The target was the pleckstrin homology (PH) domain of a putative serine/threonine-protein kinase B from Trypanosoma brucei brucei. The site spanned several strands, their connecting segments and one face of a helix.

Target sequence: DVTHRGHVNKLGGGNGKSWKPRFLQIVRGQLILTDDEEGNNPKGLNLEQVQGACPVPYSTAKRDFVFALNTVGGEGMWFQAVSHGDMEMWVHAIQRGIG

Starting minibinder, 94 residues: MSEEELEEYRELAIEEAKEAIKEGKIRELKGGFIELYVSVEDDGETIYFLIRADKENPENISVWRRKESEPFYRQLPGEDFLEKIREILEKAAQ

Predicted complex (target, then binder):
Amino acid sequence: DVTHRGHVNKLGGGNGKSWKPRFLQIVRGQLILTDDEEGNNPKGLNLEQVQGACPVPYSTAKRDFVFALNTVGGEGMWFQAVSHGDMEMWVHAIQRGIG
Amino acid sequence: MSEEELEEYRELAIEEAKEAIKEGKIRELKGGFIELYVSVEDDGETIYFLIRADKENPENISVWRRKESEPFYRQLPGEDFLEKIREILEKAAQ
């Protein structure tokens, strides 16, 4: 049930304003975020907890290839894919995983 | 969302795309895509539309809709609708 994996930049957590390279993958209904492809410092999110995922307009993100997801608890996360096509694949893969 | 609501949003998106093109609001993105990001006031609420198309493969086209009160965009589906948007964008590129 692996649907997509790849390098992304994630909008950072602390004061929320820096983009940091990460590795992201969808495995068996879970979105797994790690520091790198080797799997360091993993954080998991069950896709059943995701309300939706969508592209982010360039004027909003000030970057190309950005997509967002929101959790049922109201938490939002922004990611920058490596290309437009990759961004679209992430959005579709997340949407399929939600159910 | 009802088919009537979907058709209403489709009509709004088409009208706003035409107006945005007249106003020169097409943005070129990296990777050969174009983007129209527009809004309209409908029944007291702002509705946003995000339209993207691949210049080299115009059948690769999407329209996303979000009410200002909603947390994310949802795709606005419809094969005939998307074909109309594609035709509008292609005409503007001539």
């Amino acid at each position: 049930d692996v649907t997509h994996r790849g390098h992304v930049n994630k909008l950072g957590g602390g004061n929320g304003k820096s983009w940091k390279p990460r590795f992201l993958q969808i495995v068996r209904g879970q979105l797994i975020l790690t520091d790198d492809e080797e799997g360091n410092n993993p954080k998991g999110l069950n896709l059943e907890q995701v309300q939706g995922a969508c592209p982010v307009p360039y004027s909003t993100a000030k970057r190309d290839f950005v997509f967002a997801l929101n959790t049922v608890g109201g938490e939002g996360m922004w990611f920058q894919a490596v290309s437009h096509g990759d961004m679209e694949m992430w959005v579709h893969a997340i949407q399929r995983g939600i159910g | 969302m009802s088919e009537e609501e979907l058709e209403e949003y489709r009509e709004l998106a088409i009208e706003e795309a035409k107006e945005a093109i007249k106003e020169g609001k097409i943005r070129e993105l990296k990777g050969g895509f174009i983007e129209l990001y527009v809004s309209v006031e409908d029944d007291g609420e702002t509705i946003y539309f995000l339209i993207r198309a691949d210049k080299e493969n115009p059948e690769n086209i999407s329209v996303w809709r979000r009410k200002e009160s909603e947390p994310f965009y949802r795709q606005l589906p419809g094969e005939d609708f998307l074909e109309k948007i594609r035709e509008i964008l292609e005409k503007a590129a001539q």

At the site's center, target C54, P55, V56 and P57 offered nonpolar surface and backbone hydrogen-bonding groups. Around them lay target Y58, D64 and F65, a strand patch including Q51, G52 and N70, and the helix bearing H84, E88 and V91. The binder met this surface with four strands and nearby loops.

Each round mutated the best design so far, called the reference. All structures and binding effects here came from computation, not experiment.

Round 1 combined K30M and L50Y and came out far behind in the prediction. Binder K30 had made a backbone hydrogen bond to target D64, while binder L50 rested on target P55 and P57. A tyrosine may have crowded those prolines, but the variant could not be placed reliably, leaving the cause uncertain.

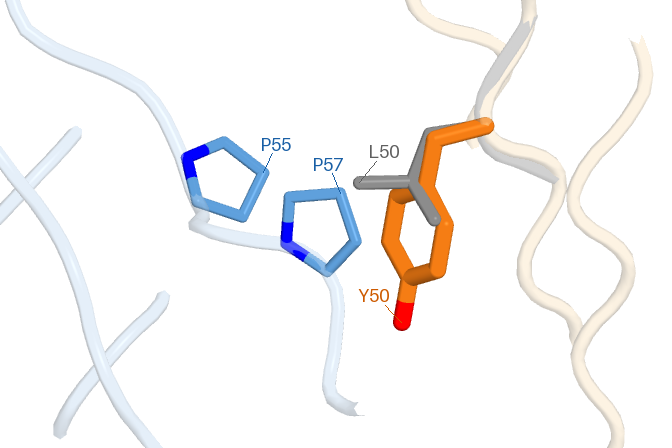
L50Y beside target P55 and P57, with the variant laid onto the earlier pose, the old side chain gray, the new one orange and target residues blue. Here and below, any dashes link polar atoms that lie close in one sampled model; only those that persist from model to model count as bonds in the text.

Round 2, N60R with F72Y, was predicted to be helpful. Binder R60 formed a salt bridge with target E88, which asparagine had only grazed. Binder Y72 kept the ring's contacts with target Q51 and G52, reached N70 and hydrogen-bonded to the Q51 backbone. Either new polar interaction could explain the gain, and both mutations entered the reference.

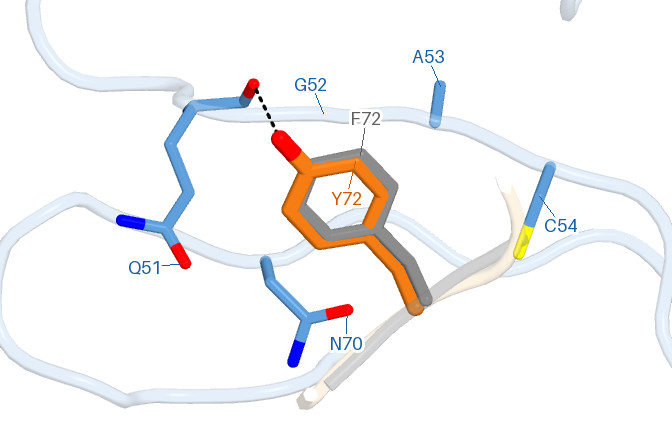
F72Y with target Q51, G52, A53, C54 and N70.

In round 3, F33T and P71Q were expected to give a much weaker binder. Binder F33 had leaned against target H84, whereas binder P71 only brushed target Q51 and N70. No dependable pose emerged. Lost nonpolar surface or a loop loosened by removing proline might have been responsible.

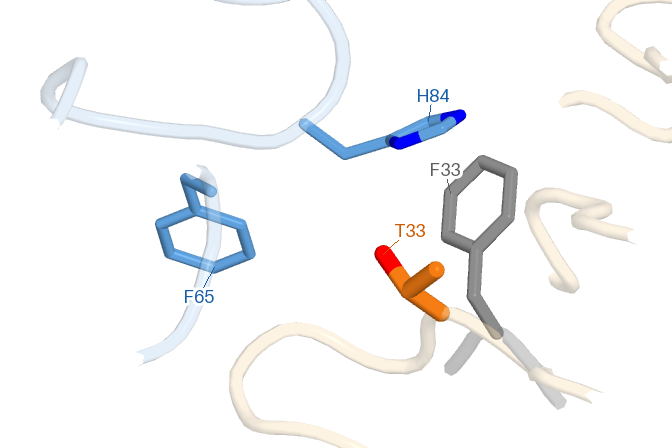
F33T near target F65 and H84.

Round 4 paired E35L with Y72Q and was predicted to be very harmful, again without a trustworthy pose. Leucine's side chain could not replace the hydrogen bond from binder E35 to the target Y58 backbone, and glutamine removed the ring lying against target Q51, G52 and N70. Either loss may have mattered.

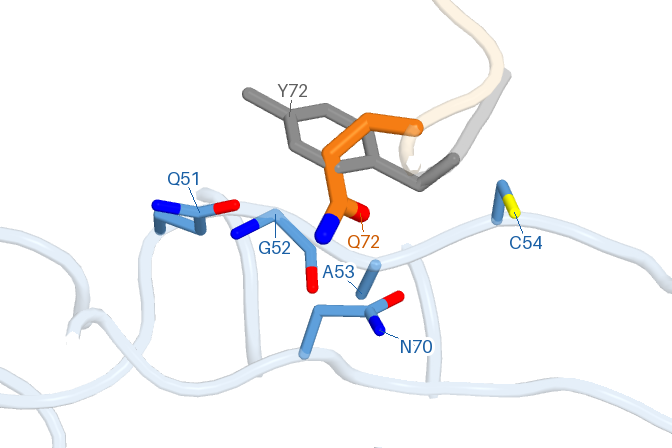
Y72Q laid onto the earlier pose, near target Q51, G52 and N70.

With F33Q and Y37I, round 5 fell far behind in the prediction. Binder Q33 stayed against target H84 and added a hydrogen bond to it, while binder I37 still touched target P57. Elsewhere, binder K30 lost its backbone hydrogen bond to target D64. That loss, or the cost of stripping water from glutamine, may have outweighed the new bond.

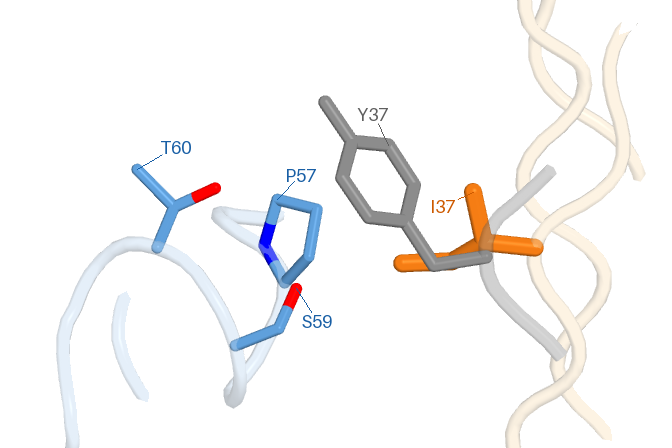
Y37I with target P57, S59 and T60.

Round 6 brought F33I and the reversion R60N, and came out ahead in the prediction, becoming the reference. Binder I33 kept the contact with target H84, using a branched side chain that generally suits strands. At binder position 60, the salt bridge to target E88 became a hydrogen bond, so the charge pair appeared dispensable.

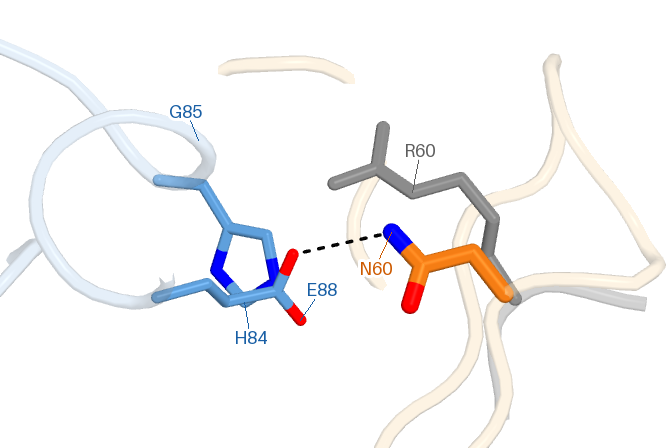
R60N beside target H84, G85 and E88.

K30S and Y37A, in round 7, were predicted to be harmless but no improvement, so the reference stood. Binder S30 still touched target D64 and F65 and hydrogen-bonded to D64. Binder A37 scarcely reached target P57, where tyrosine had rested, suggesting that this ring was not essential.

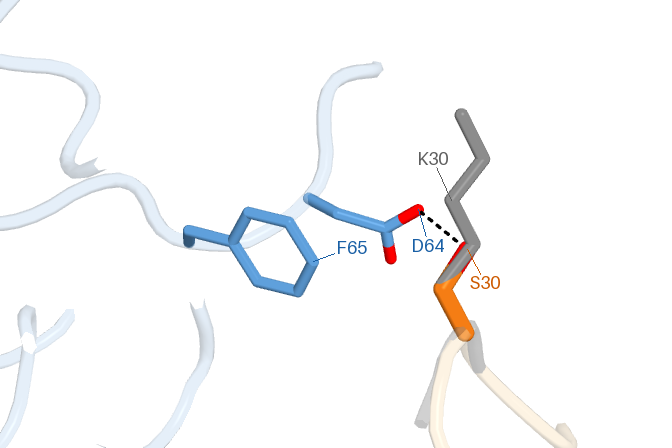
K30S with target D64 and F65.

Round 8 introduced R52N and Y73A, giving what was expected to be a far weaker binder. Binder N52 touched target H84 but lacked arginine's hydrogen bond to the target V56 backbone. Binder A73 kept target C54 but lost P57, and the bond from binder N60 to target E88 also disappeared. Both replacements may simply have been too short.

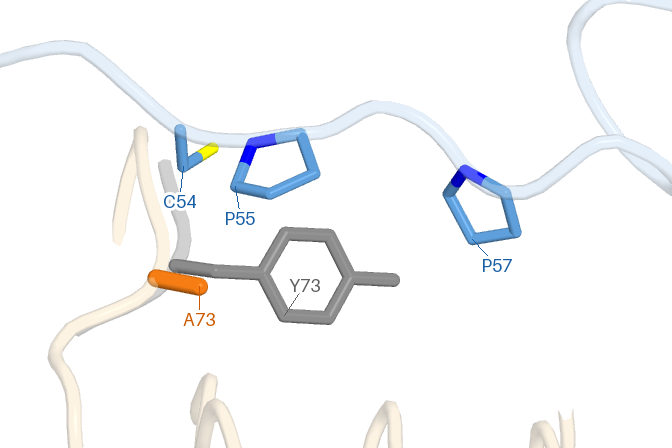
Y73A beside target C54, P55 and P57.

The prediction put round 9, Y72F with Y73I, far behind. Without its hydroxyl, binder residue 72 lost the bond to the target Q51 backbone and moved onto target C54 and P57, formerly covered by binder Y73. Binder I73 made no lasting contact, and binder N60 lost its bond to target E88. The loop seemed to have rearranged, leaving one ring where two had served.

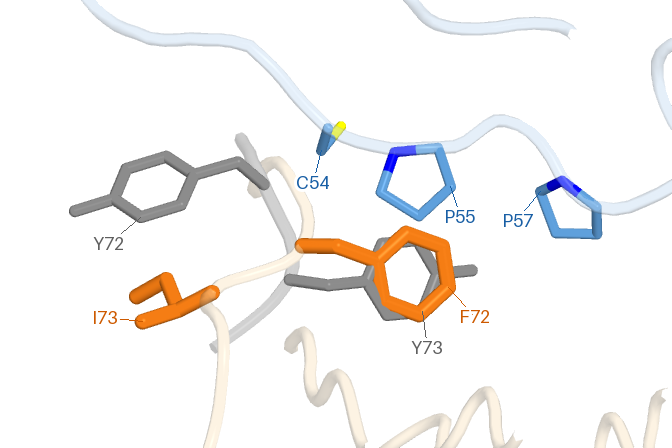
Y72F and Y73I near target C54, P55 and P57, with the old binder laid onto the new pose.

In round 10, R27W and Y37I were predicted to be strongly harmful. Binder R27 had lain against target Y58, but tryptophan found no stable partner. Binder I37 retained target P57, while binder N60 and W64 lost their holds on target E88 and V91, hinting at a shift away from the helix. Y37I had now accompanied two large setbacks, though never alone.

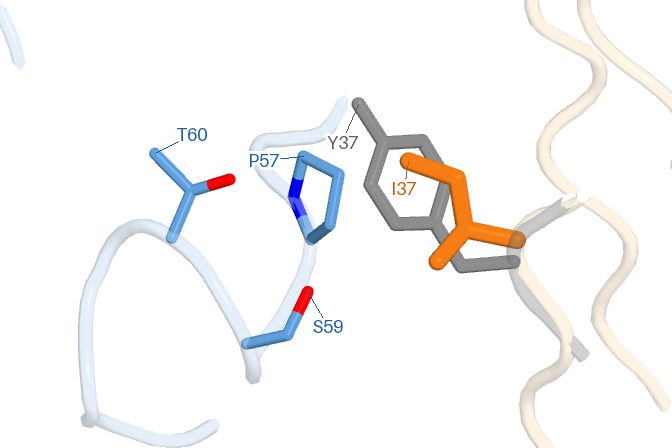
Y37I near target P57, S59 and T60.

Round 11 combined Y37A with Y72L and was expected to yield a stronger binder. Binder L72 gave up the hydrogen bond to target Q51 and settled among target G52, C54, A68, L69 and N70. Binder A37 largely withdrew from target P57, while binder E35 gained packing against target P57 and Y58, and binder P71 against target N70. Since Y37A had been part of a neutral pair, leucine's fit was a plausible but unproven source of the gain. Both mutations joined the reference.

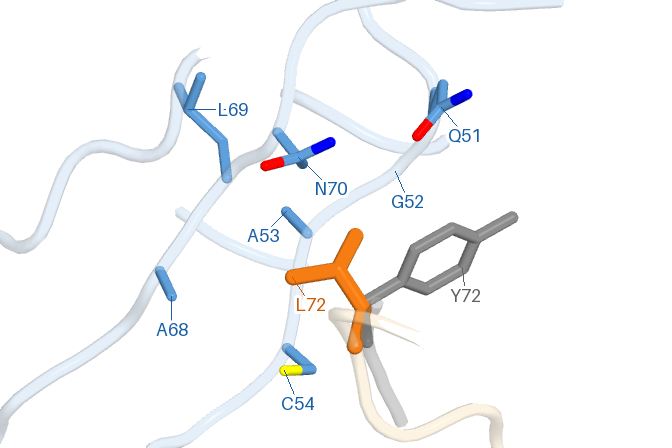
Y72L among target Q51, G52, C54, A68, L69 and N70.

R52S with L72F left round 12 far behind in the prediction. Binder S52 hydrogen-bonded to target H84 in place of the V56 backbone, and binder F72 missed target A68 and L69. New contacts appeared at the edges, but binder E35 lost packing on target P57 and Y58, and binder W64 left target C54. Peripheral gains apparently could not repay central losses.

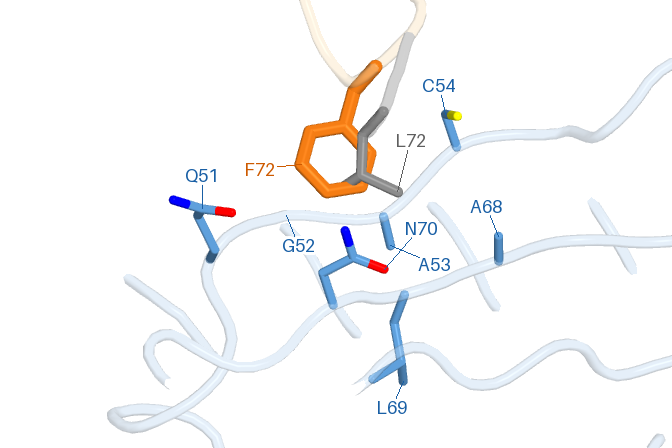
L72F with target Q51, G52, C54, A68, L69 and N70.

Round 13, D42I and R52T, was predicted to be harmful. Binder position 42 had no consistent target contact before or after. Binder T52 touched target H84 but lost the bond to the V56 backbone, making it the likelier cause, although an effect of D42I on the binder's fold remained possible.

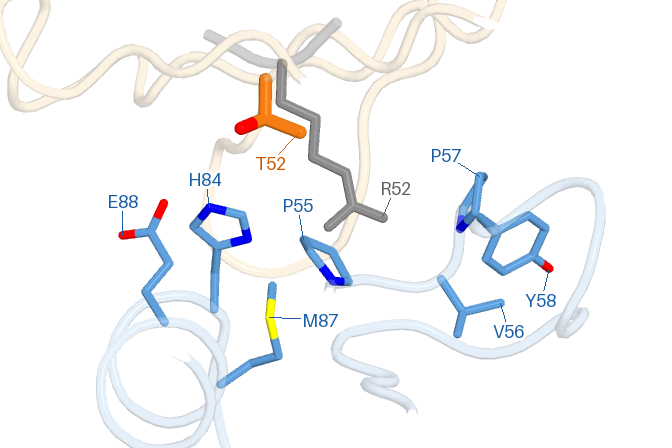
R52T near target V56, H84, M87 and E88.

A much weaker binder was expected from R27D and Y73L in round 14. Neither new side chain held onto the target, so target Y58 lost binder R27, and target C54 and P57 lost binder Y73. Binder P71 also left target N70. Like isoleucine earlier, leucine seemed a poor substitute for the flat ring at position 73.

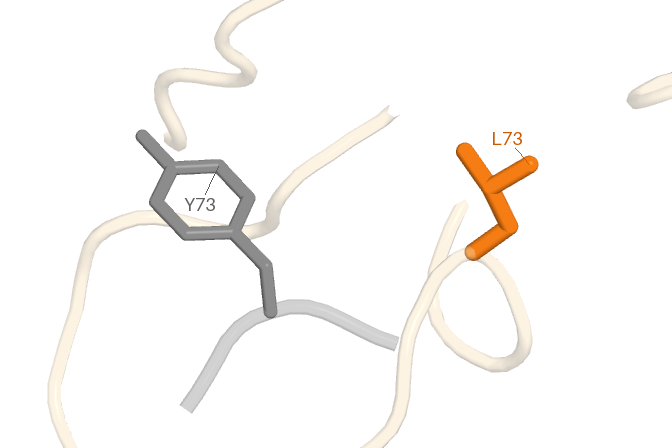
Y73L, with the old binder laid onto the new pose and no target residue close enough to draw.

Round 15 tested I33P with L72A and came out far behind in the prediction. Binder A72 only skimmed target C54 and N70, vacating most of the patch leucine had covered. Binder P33 still met target H84, but proline lacks a backbone amide hydrogen and may have disturbed its strand.

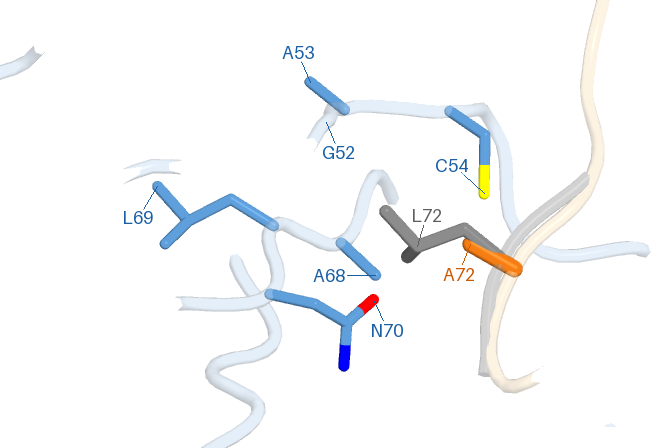
L72A with target G52, C54, A68, L69 and N70.

In round 16, L29V and A37G were predicted to be very harmful. The shorter binder V29 touched target D64 instead of Y58, and binder G37 lost alanine's faint contacts with target P57 and S59. Reduced cover on target Y58, or glycine's flexibility within a strand, could explain the result.

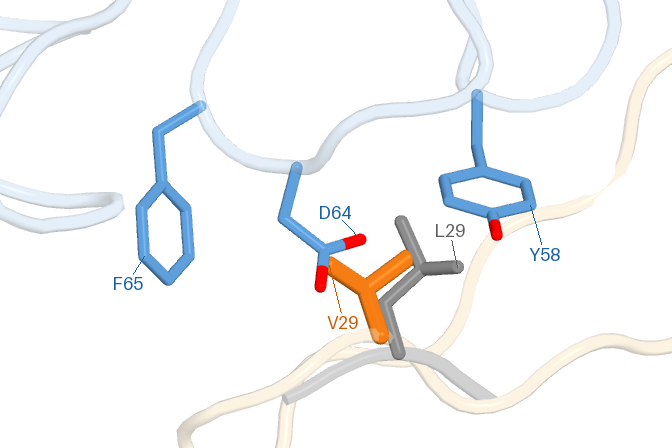
L29V beside target Y58, D64 and F65.

The best design overall was the reference from round 11, which differed from the start by F33I, Y37A and F72L. It came out far ahead of the start in the prediction, with a confidently modelled interface.

Final sequence: MSEEELEEYRELAIEEAKEAIKEGKIRELKGGIIELAVSVEDDGETIYFLIRADKENPENISVWRRKESEPLYRQLPGEDFLEKIREILEKAAQ

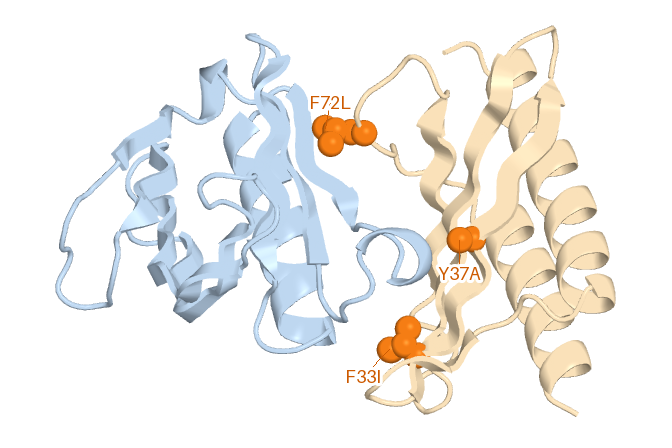
The final complex, with the target pale blue, the binder pale orange and side chains that differ from the start as orange spheres.

Because mutations came in pairs, preferences at single positions remained inferences. The predictions favored nonpolar cover over target C54, P55 and P57, supplied by binder L50, W64 and an aromatic Y73. They also favored polar side chains long enough to reach the target backbone, with binder R52 bonding to target V56 and binder E35 to target Y58. Around that center, the preferred design placed binder R27 and L29 against target Y58, binder K30 against target D64 and F65, a nonpolar I33 against target H84, and L72 in the patch by target A68 and L69. Alanine sufficed at binder position 37, and position 60 needed no charge.

The predictions disfavored variants that shortened binder R52 or L29, replaced R27, removed the Y73 ring, or carried a polar residue or proline at 33, isoleucine or glycine at 37, or alanine or glutamine at 72. New hydrogen bonds to the target helix did not rescue variants that gave up established contacts.